Q: How does a nanobody grip a site made mostly of greasy helix faces and the exposed edge of a β-strand? One offers little to hydrogen-bond with, while the other presents backbone groups that need partners.

A: That is the problem posed by this TrmH family RNA methyltransferase from Caulobacteraceae, whose sequence here may be just one domain. All structures and outcomes discussed are computed, not measured.

Q: The target sequence is MSDFAPPVVILDKPQLAENIGAVARVMANFGLVDLRLVAPRDGWPQDRAWASASGADWVLDDLRVFDSVAEAVSDLE

The starting nanobody is QVQLQESGGGLVQAGDSLRLSCAASGRIDSNTIMGWFRQAPGKEREFVAASFWTNAYADSVKGRFTISRNNAKNTVYLQMNSLKPEDTAVYYCVAFKLERILSRRVFTAPPYWGQGTQVTVSS

Backbone model:
Amino acid sequence: MSDFAPPVVILDKPQLAENIGAVARVMANFGLVDLRLVAPRDGWPQDRAWASASGADWVLDDLRVFDSVAEAVSDLE
Amino acid sequence: QVQLQESGGGLVQAGDSLRLSCAASGRIDSNTIMGWFRQAPGKEREFVAASFWTNAYADSVKGRFTISRNNAKNTVYLQMNSLKPEDTAVYYCVAFKLERILSRRVFTAPPYWGQGTQVTVSS
Repeated sequence: MSDFAPPVVILDKPQLAENIGAVARVMANFGLVDLRLVAPRDGWPQDRAWASASGADWVLDDLRVFDSVAEAVSDLE
Repeated sequence: QVQLQESGGGLVQAGDSLRLSCAASGRIDSNTIMGWFRQAPGKEREFVAASFWTNAYADSVKGRFTISRNNAKNTVYLQMNSLKPEDTAVYYCVAFKLERILSRRVFTAPPYWGQGTQVTVSS
């Protein structure tokens, strides 16, 4: 088992779906797999995000949405 | 807070090379991912390459394109070799600034995008 725990990427109040998708696509290239959204301004899901994330759809499929930063980091010590 | 300006696009023949540059007008450091996306007419913007602690490439450009960066000059480059008509697109520089690293917590601002530079590859 690796002792490495990859960083969790948190977007606070993101708006544009294309930007969320671009973040996910870039994360995948560097082994960053856990993406969390806090209070996304246009809600989630937003289909256009997947268009920007081609080849990294699984990051978007598994991302979690939270109402607050406190909740988003509650399982991270 | 970061403005990005691409340059180096143009019209070339299949098989030619081009080098794109992207100058940043803000703080760019080792916590900033610099990269390139492209958008062909009628298609969605797609990932091309990114540079962070290592370099990453879309499968369609591996072996042909090379990303490099000069943090002292706040500039990222994309060397494009063996160009194909399928590479025709507007190429956008992008910066992802990681603002807070706390153990396993990383906050990021929305990406900063350049205005794009046209690359046209004729057969």

Numbering each chain sequentially, without an antibody scheme, how do they meet?

A: The binder's CDR1 and CDR2 gather around target Phe30, and its framework covers the helix bearing Ala22 and Val26. CDR3 reaches target Val23 and pairs its backbone with the strand at Val8 and Ile10. This design is the current lead until a mutant scores above it.

Q: What does Arg104→Leu + Phe107→Tyr, both in CDR3, do?

A: It scores below the start. Leu104 keeps arginine's contact with target Leu76 but loses Ala5 and the backbone hydrogen bond to Val8. Tyr107 leaves target Ile10 and Val69 for Val9, suggesting a less well seated loop.

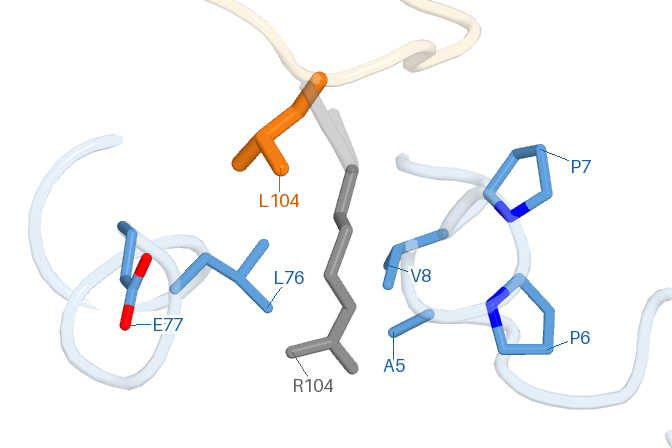
Arg104→Leu near target Val8 and Leu76, with the old side chain gray, the new one orange and target residues blue. Throughout, dashed lines are the polar contacts of just the one model drawn; the text goes by what most predictions agree on, which may be fewer bonds.

Q: And Phe52→Leu in CDR2 + Phe107→Val?

A: The calculation disfavors it. Leu52 still meets target Phe30, while Val107 keeps Ile10 but no longer reaches Val69. Both changes trade an aromatic ring for less hydrophobic surface, and either could be responsible.

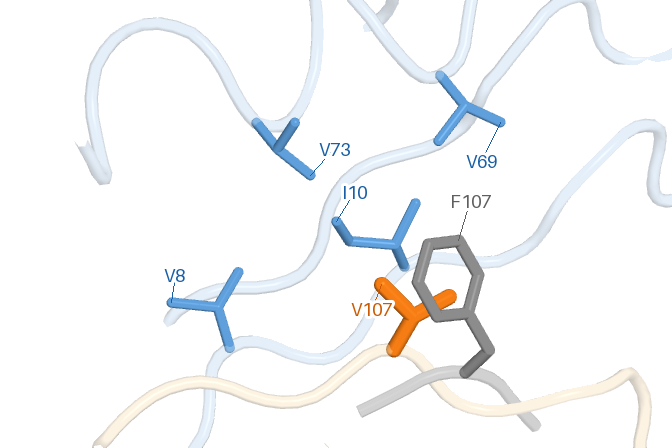
Phe107→Val beside target Ile10 and Val69.

Q: How about Phe52→Tyr + Pro111→Arg in CDR3?

A: A predicted loss. Tyr52 stays on target Phe30, but where proline rested against Asn19 and Val23, Arg111 only grazes Lys13 and Asn19. A positive charge may be a poor substitute beside a valine and a lysine.

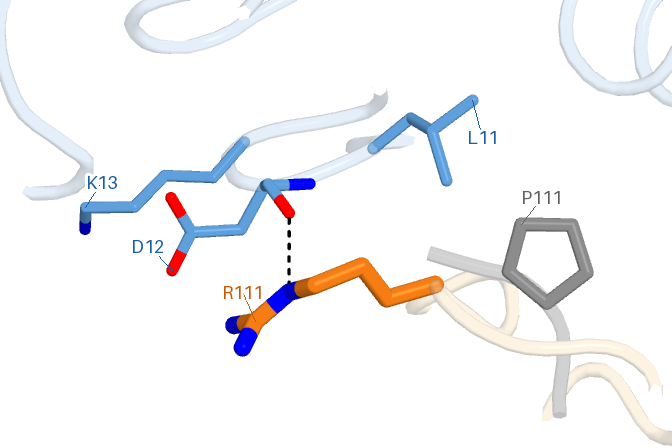
Pro111→Arg near target Asp12 and Lys13, with the old binder laid onto the new pose.

Q: What about Thr54→Arg in CDR2 + Pro110→Ser in CDR3?

A: This mutant is favored and becomes the current lead. Arg54 keeps threonine's contact with target Phe30 and adds a hydrogen bond to the Asn29 backbone, while Ser110 gives up a faint touch on Asn19. Binder Ile33, Phe96 and Leu98 gain target Met27, though Thr108 loses its backbone bond to Ile10. Arginine's new bond may help, but neither change is isolated.

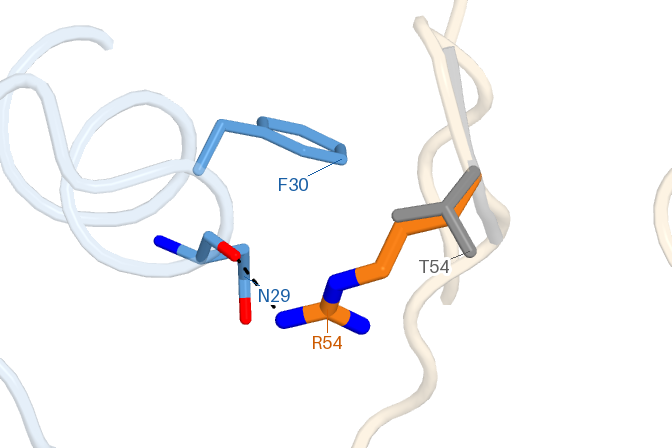
Thr54→Arg beside target Asn29 and Phe30.

Q: With those carried forward, what of Phe96→Arg + Ala109→Arg in CDR3?

A: A large predicted loss, with no reliable binding arrangement found. In the current lead, Phe96 lies against target Ala22, Val23, Val26 and Met27, and Ala109 bonds to the Ile10 backbone. Burying charges in such nonpolar surroundings is probably costly.

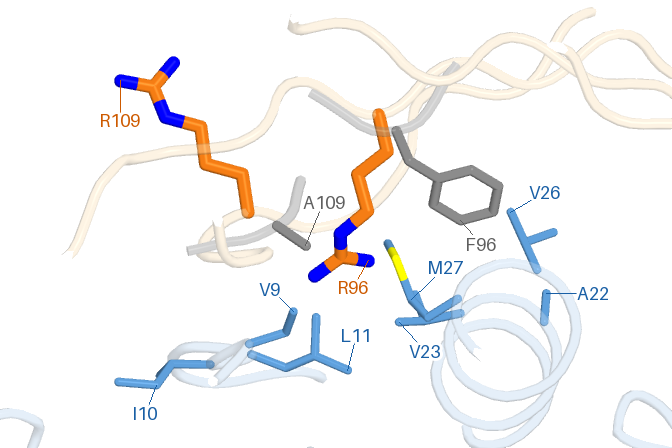
Phe96→Arg + Ala109→Arg near target Ile10, Val23 and Val26, with the mutant laid onto the earlier design's pose.

Q: And Phe96→Leu + Thr108→Arg, also in CDR3?

A: It scores above the current lead and replaces it. Leu96 retains only target Val23 from the ring's contacts. Arg108 forms a salt bridge with target Asp12, whereas threonine merely brushed Ile10. The charge pair or an easier fit at 96 might outweigh the lost packing.

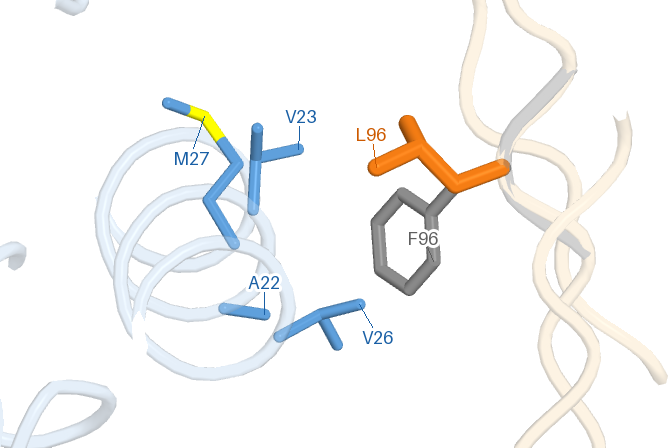
Phe96→Leu facing target Ala22, Val23, Val26 and Met27.

Q: How does Ala50→Met + Arg54→Tyr fare in CDR2?

A: It is strongly disfavored. Met50 adds target Val26 to its Phe30 contact, and Tyr54 preserves arginine's interactions with Asn29 and Phe30. However, binder Trp53 and Ala56 come off Phe30, so the added bulk may pry that cluster apart.

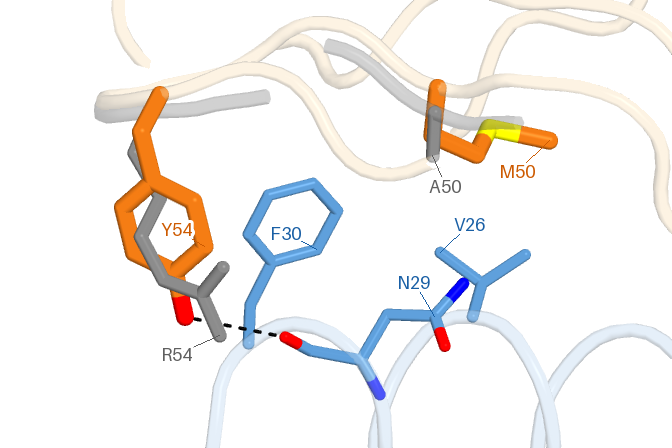
Ala50→Met + Arg54→Tyr around target Val26, Asn29 and Phe30.

Q: What happens with Arg104→Asn + Arg108→Ile?

A: The calculation rates it about level, so the current lead stays. Arg104 has no steady contact by now, and asparagine only skims target Glu77. Ile108 swaps the Asp12 salt bridge for a light touch on Ile10, which suggests the bridge is dispensable.

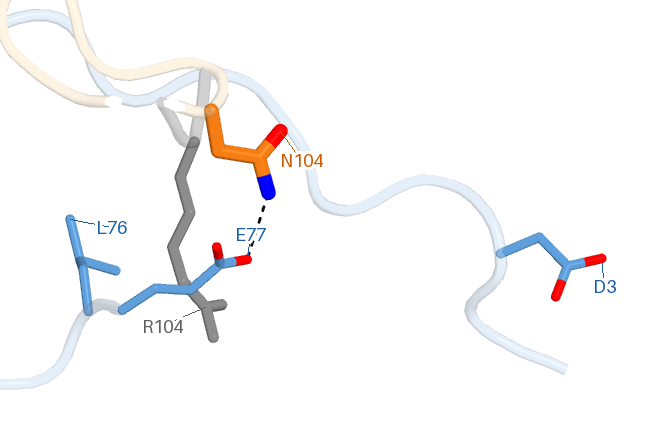
Arg104→Asn near target Leu76 and Glu77.

Q: And Phe52→Met + Leu96→Trp?

A: It scores far below the current lead. Met52 still touches target Phe30, and Trp96 adds Val26 to Val23, but binder Ala56 loses Phe30. Tryptophan may crowd the helix, or flexible methionine may support the cluster poorly; the contacts cannot decide.

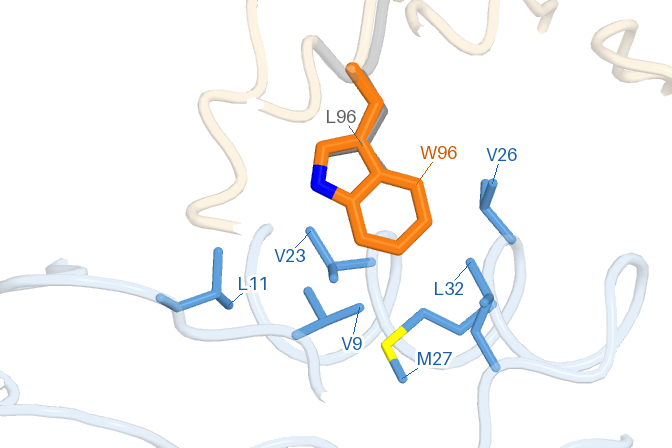
Leu96→Trp against target Val23 and Val26.

Q: What about Ile33→Asn in CDR1 + Phe52→Tyr?

A: The predicted loss is large. Asn33 keeps target Val26 but drops Phe30, which Tyr52 still meets. Binder Ala50 also loses Phe30, and the framework contacts shift. Both changes bring polar groups to a hydrophobic patch, plausibly at a cost in shed water.

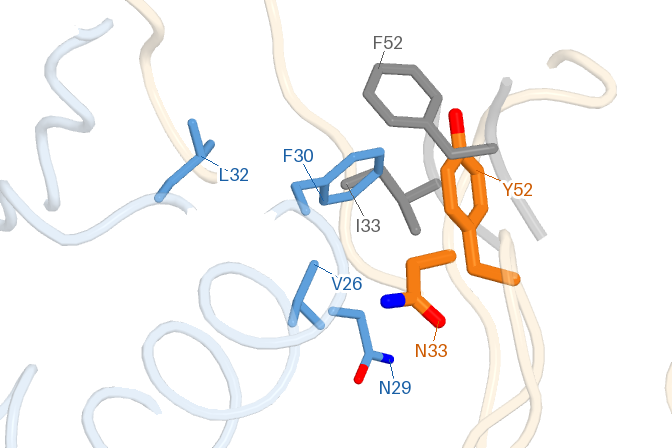
Ile33→Asn + Phe52→Tyr around target Val26 and Phe30.

Q: And Ala50→Tyr + Ile101→Leu in CDR3?

A: The calculation strongly disfavors it. Tyr50 reaches target Asn29 as well as Phe30, and Leu101 settles on Ile10 where isoleucine grazed Val69. Yet binder Phe37, Phe47 and Ala56 lose Val26, Asn29 and Phe30 respectively. A large residue at 50 again seems to displace its neighbors.

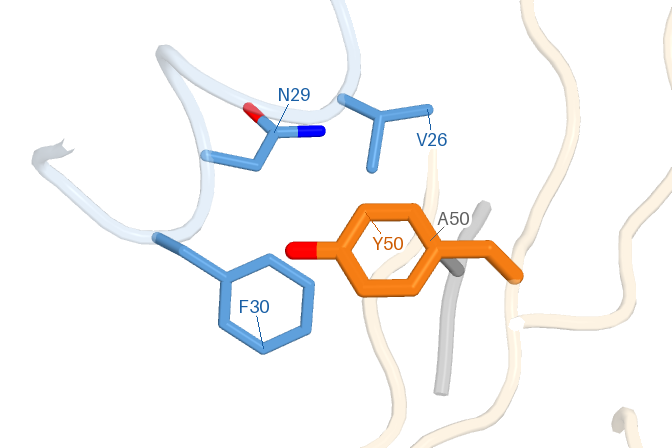
Ala50→Tyr beside target Val26, Asn29 and Phe30.

Q: What does Leu96→Asn + Arg104→Lys give?

A: Essentially a tie, leaving the current lead in place. Asn96 touches target Met27 instead of Val23, and Lys104, like arginine, has no lasting partner. Position 96 apparently tolerates a compact, neutral polar side chain.

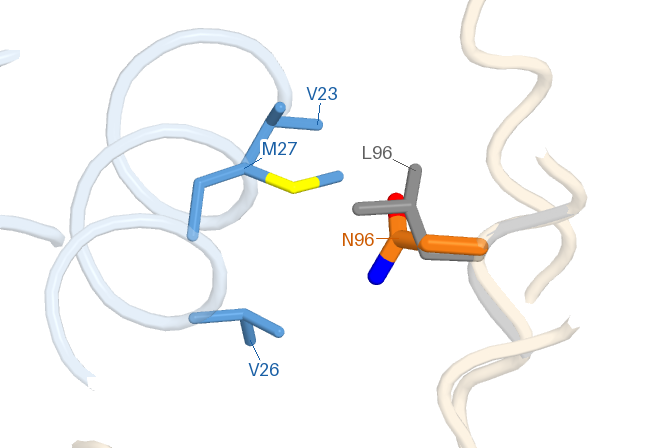
Leu96→Asn near target Val23 and Met27.

Q: How about Phe107→Ser + Ala109→Gly?

A: It scores below the current lead. Both positions keep their backbone bonds to the target strand, but serine loses the ring's contact with Pro7. That missing packing, or glycine's extra flexibility, could explain the drop.

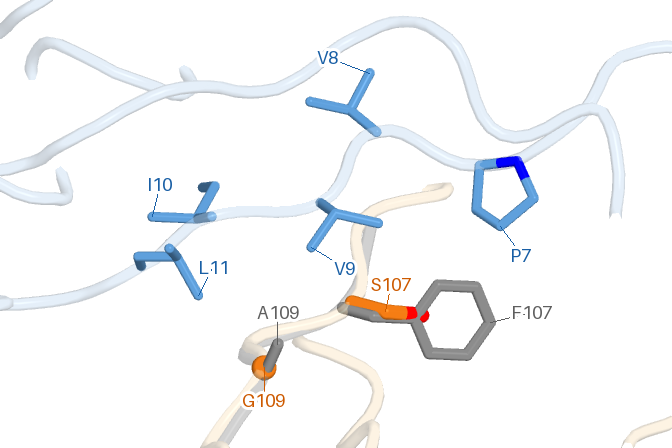
Phe107→Ser + Ala109→Gly along target Pro7 to Leu11.

Q: And Phe52→Gly + Ile101→Leu?

A: It is disfavored. With no side chain, Gly52 hardly reaches target Phe30, while Leu101 only brushes Ile10 and Val69, little more than isoleucine does. Removing the ring is the likelier cause.

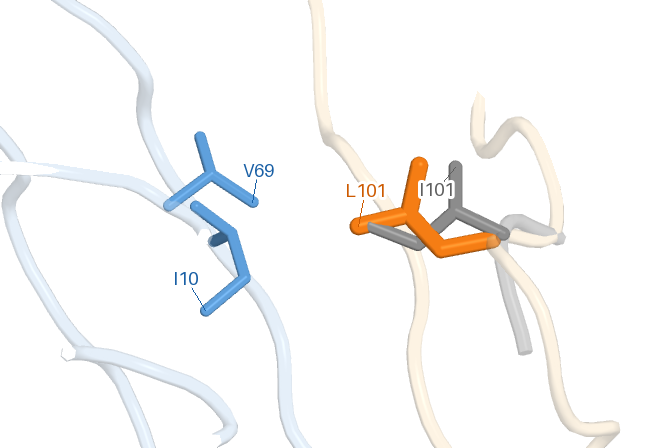
Ile101→Leu near target Ile10 and Val69.

Q: What of Ser51→Tyr in CDR2 + Ala109→Leu?

A: There is no clear predicted gain or loss, and neither change is kept. Tyr51, like serine, scarcely contacts target Phe30. Leu109 retains the Ile10 backbone bond and adds Val9, Val23 and Met27, while binder Pro111 loses Val23. There seems to be room at 109, though filling it brings no evident reward here.

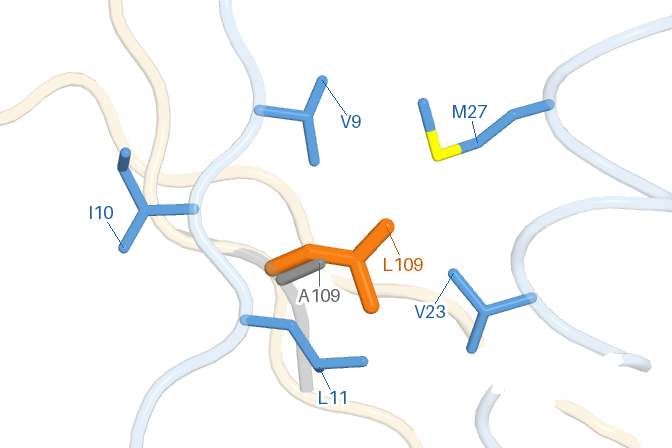
Ala109→Leu among target Val9, Val23 and Met27.

Q: And Ala50→Pro + Phe107→Leu?

A: This mutant scores far below the current lead. Leu107 preserves the target Pro7 contact and strand pairing. Pro50 leaves Phe30 and only grazes Asn29, and binder Arg54 loses its bond to Asn29. Proline, lacking a backbone NH, may distort CDR2.

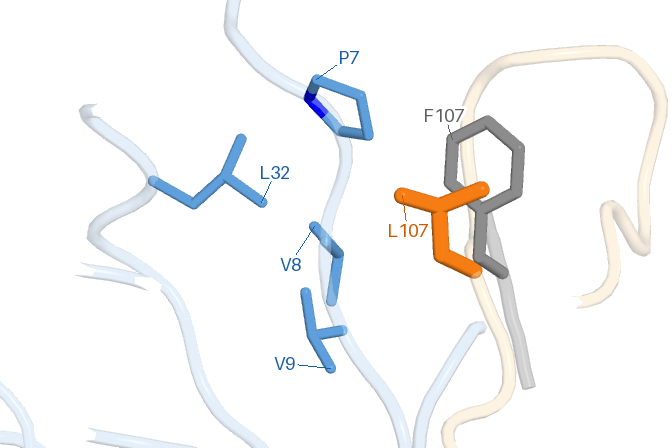
Phe107→Leu beside target Pro7 and Val8.

Q: What does Ser103→Thr + Pro111→Leu do in CDR3?

A: It brings a predicted gain and becomes the current lead. Position 103 has no steady contact before or after. Leu111 adds target Asn19 to proline's Val23 contact, and binder Leu96 gains Val26. Better coverage of the helix by leucine is the likelier explanation, though it is not tested alone.

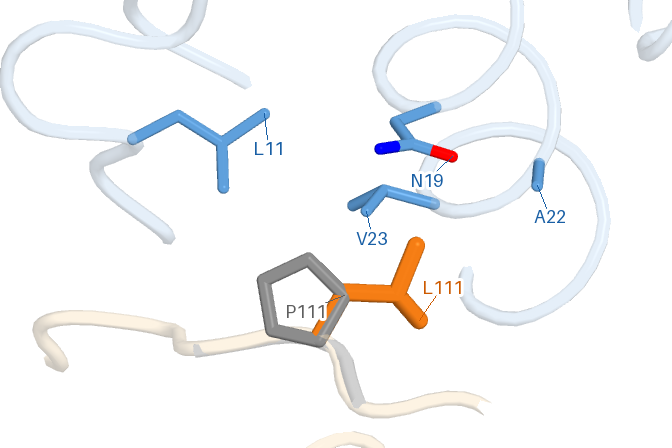
Pro111→Leu against target Asn19 and Val23.

Q: And Ile33→Trp + Arg105→Met in CDR3?

A: A large predicted loss. Trp33 touches target Val26 and Phe30 as isoleucine does, and Met105 keeps the Val8 backbone bond while adding Pro7. The contacts do not explain the result, though tryptophan may be too bulky.

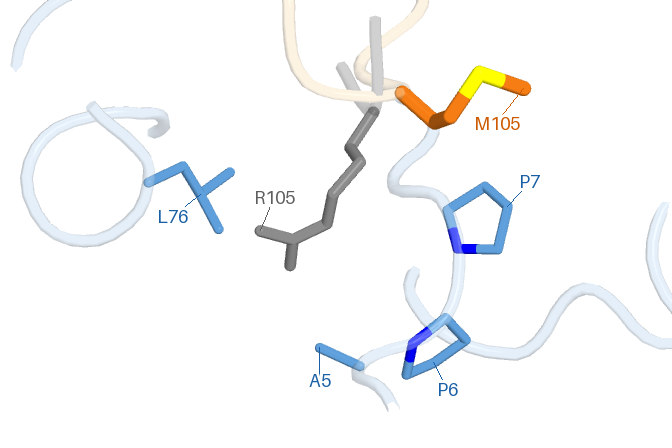
Arg105→Met near target Pro7 and Leu76.

Q: Which design is best overall?

A: The one carrying Thr54→Arg + Phe96→Leu + Ser103→Thr + Thr108→Arg + Pro110→Ser + Pro111→Leu. It scores far above the start, with a confidently predicted interface.

Its sequence is QVQLQESGGGLVQAGDSLRLSCAASGRIDSNTIMGWFRQAPGKEREFVAASFWRNAYADSVKGRFTISRNNAKNTVYLQMNSLKPEDTAVYYCVALKLERILTRRVFRASLYWGQGTQVTVSS

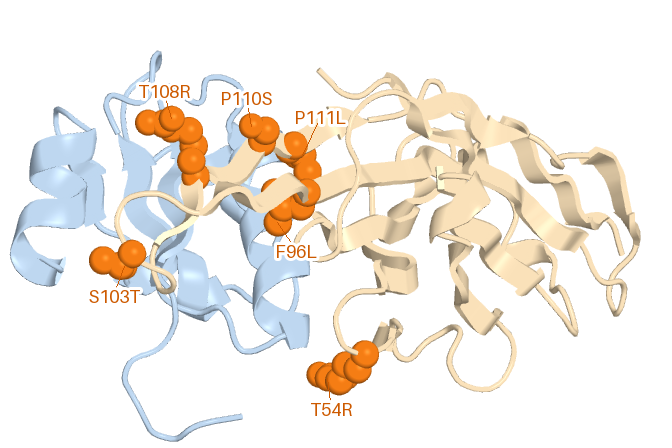
The final complex, with the target pale blue, the binder pale orange and side chains that differ from the start as orange spheres.

Q: So what does this target want from a binder?

A: The predictions favor a snug hydrophobic cup around target Val26 and Phe30: binder Ile33, a small Ala50 and an aromatic Phe52, supported by Phe37, Phe47, Trp53 and Ala56. At its rim, Arg54 can bond to the target's Asn29 backbone. They also favor medium-sized nonpolar side chains, Leu96 and Leu111, over target Val23, although asparagine is tolerated at 96.

Along the strand, the favored CDR3 pairs the backbones of 105, 107 and 109 with target Val8 and Ile10, and keeps phenylalanine at 107. Arg108's bridge to target Asp12 looks optional, and 104 accepts other polar residues.

The calculation disfavors mutants that replace Ile33, Ala50, Phe52 or Phe107, put tryptophan at 96, or put arginine at 96, 109 or 111. Because every change comes paired, these preferences are inferences, but they suggest that preserving the fit around target Phe30 matters more than adding contacts.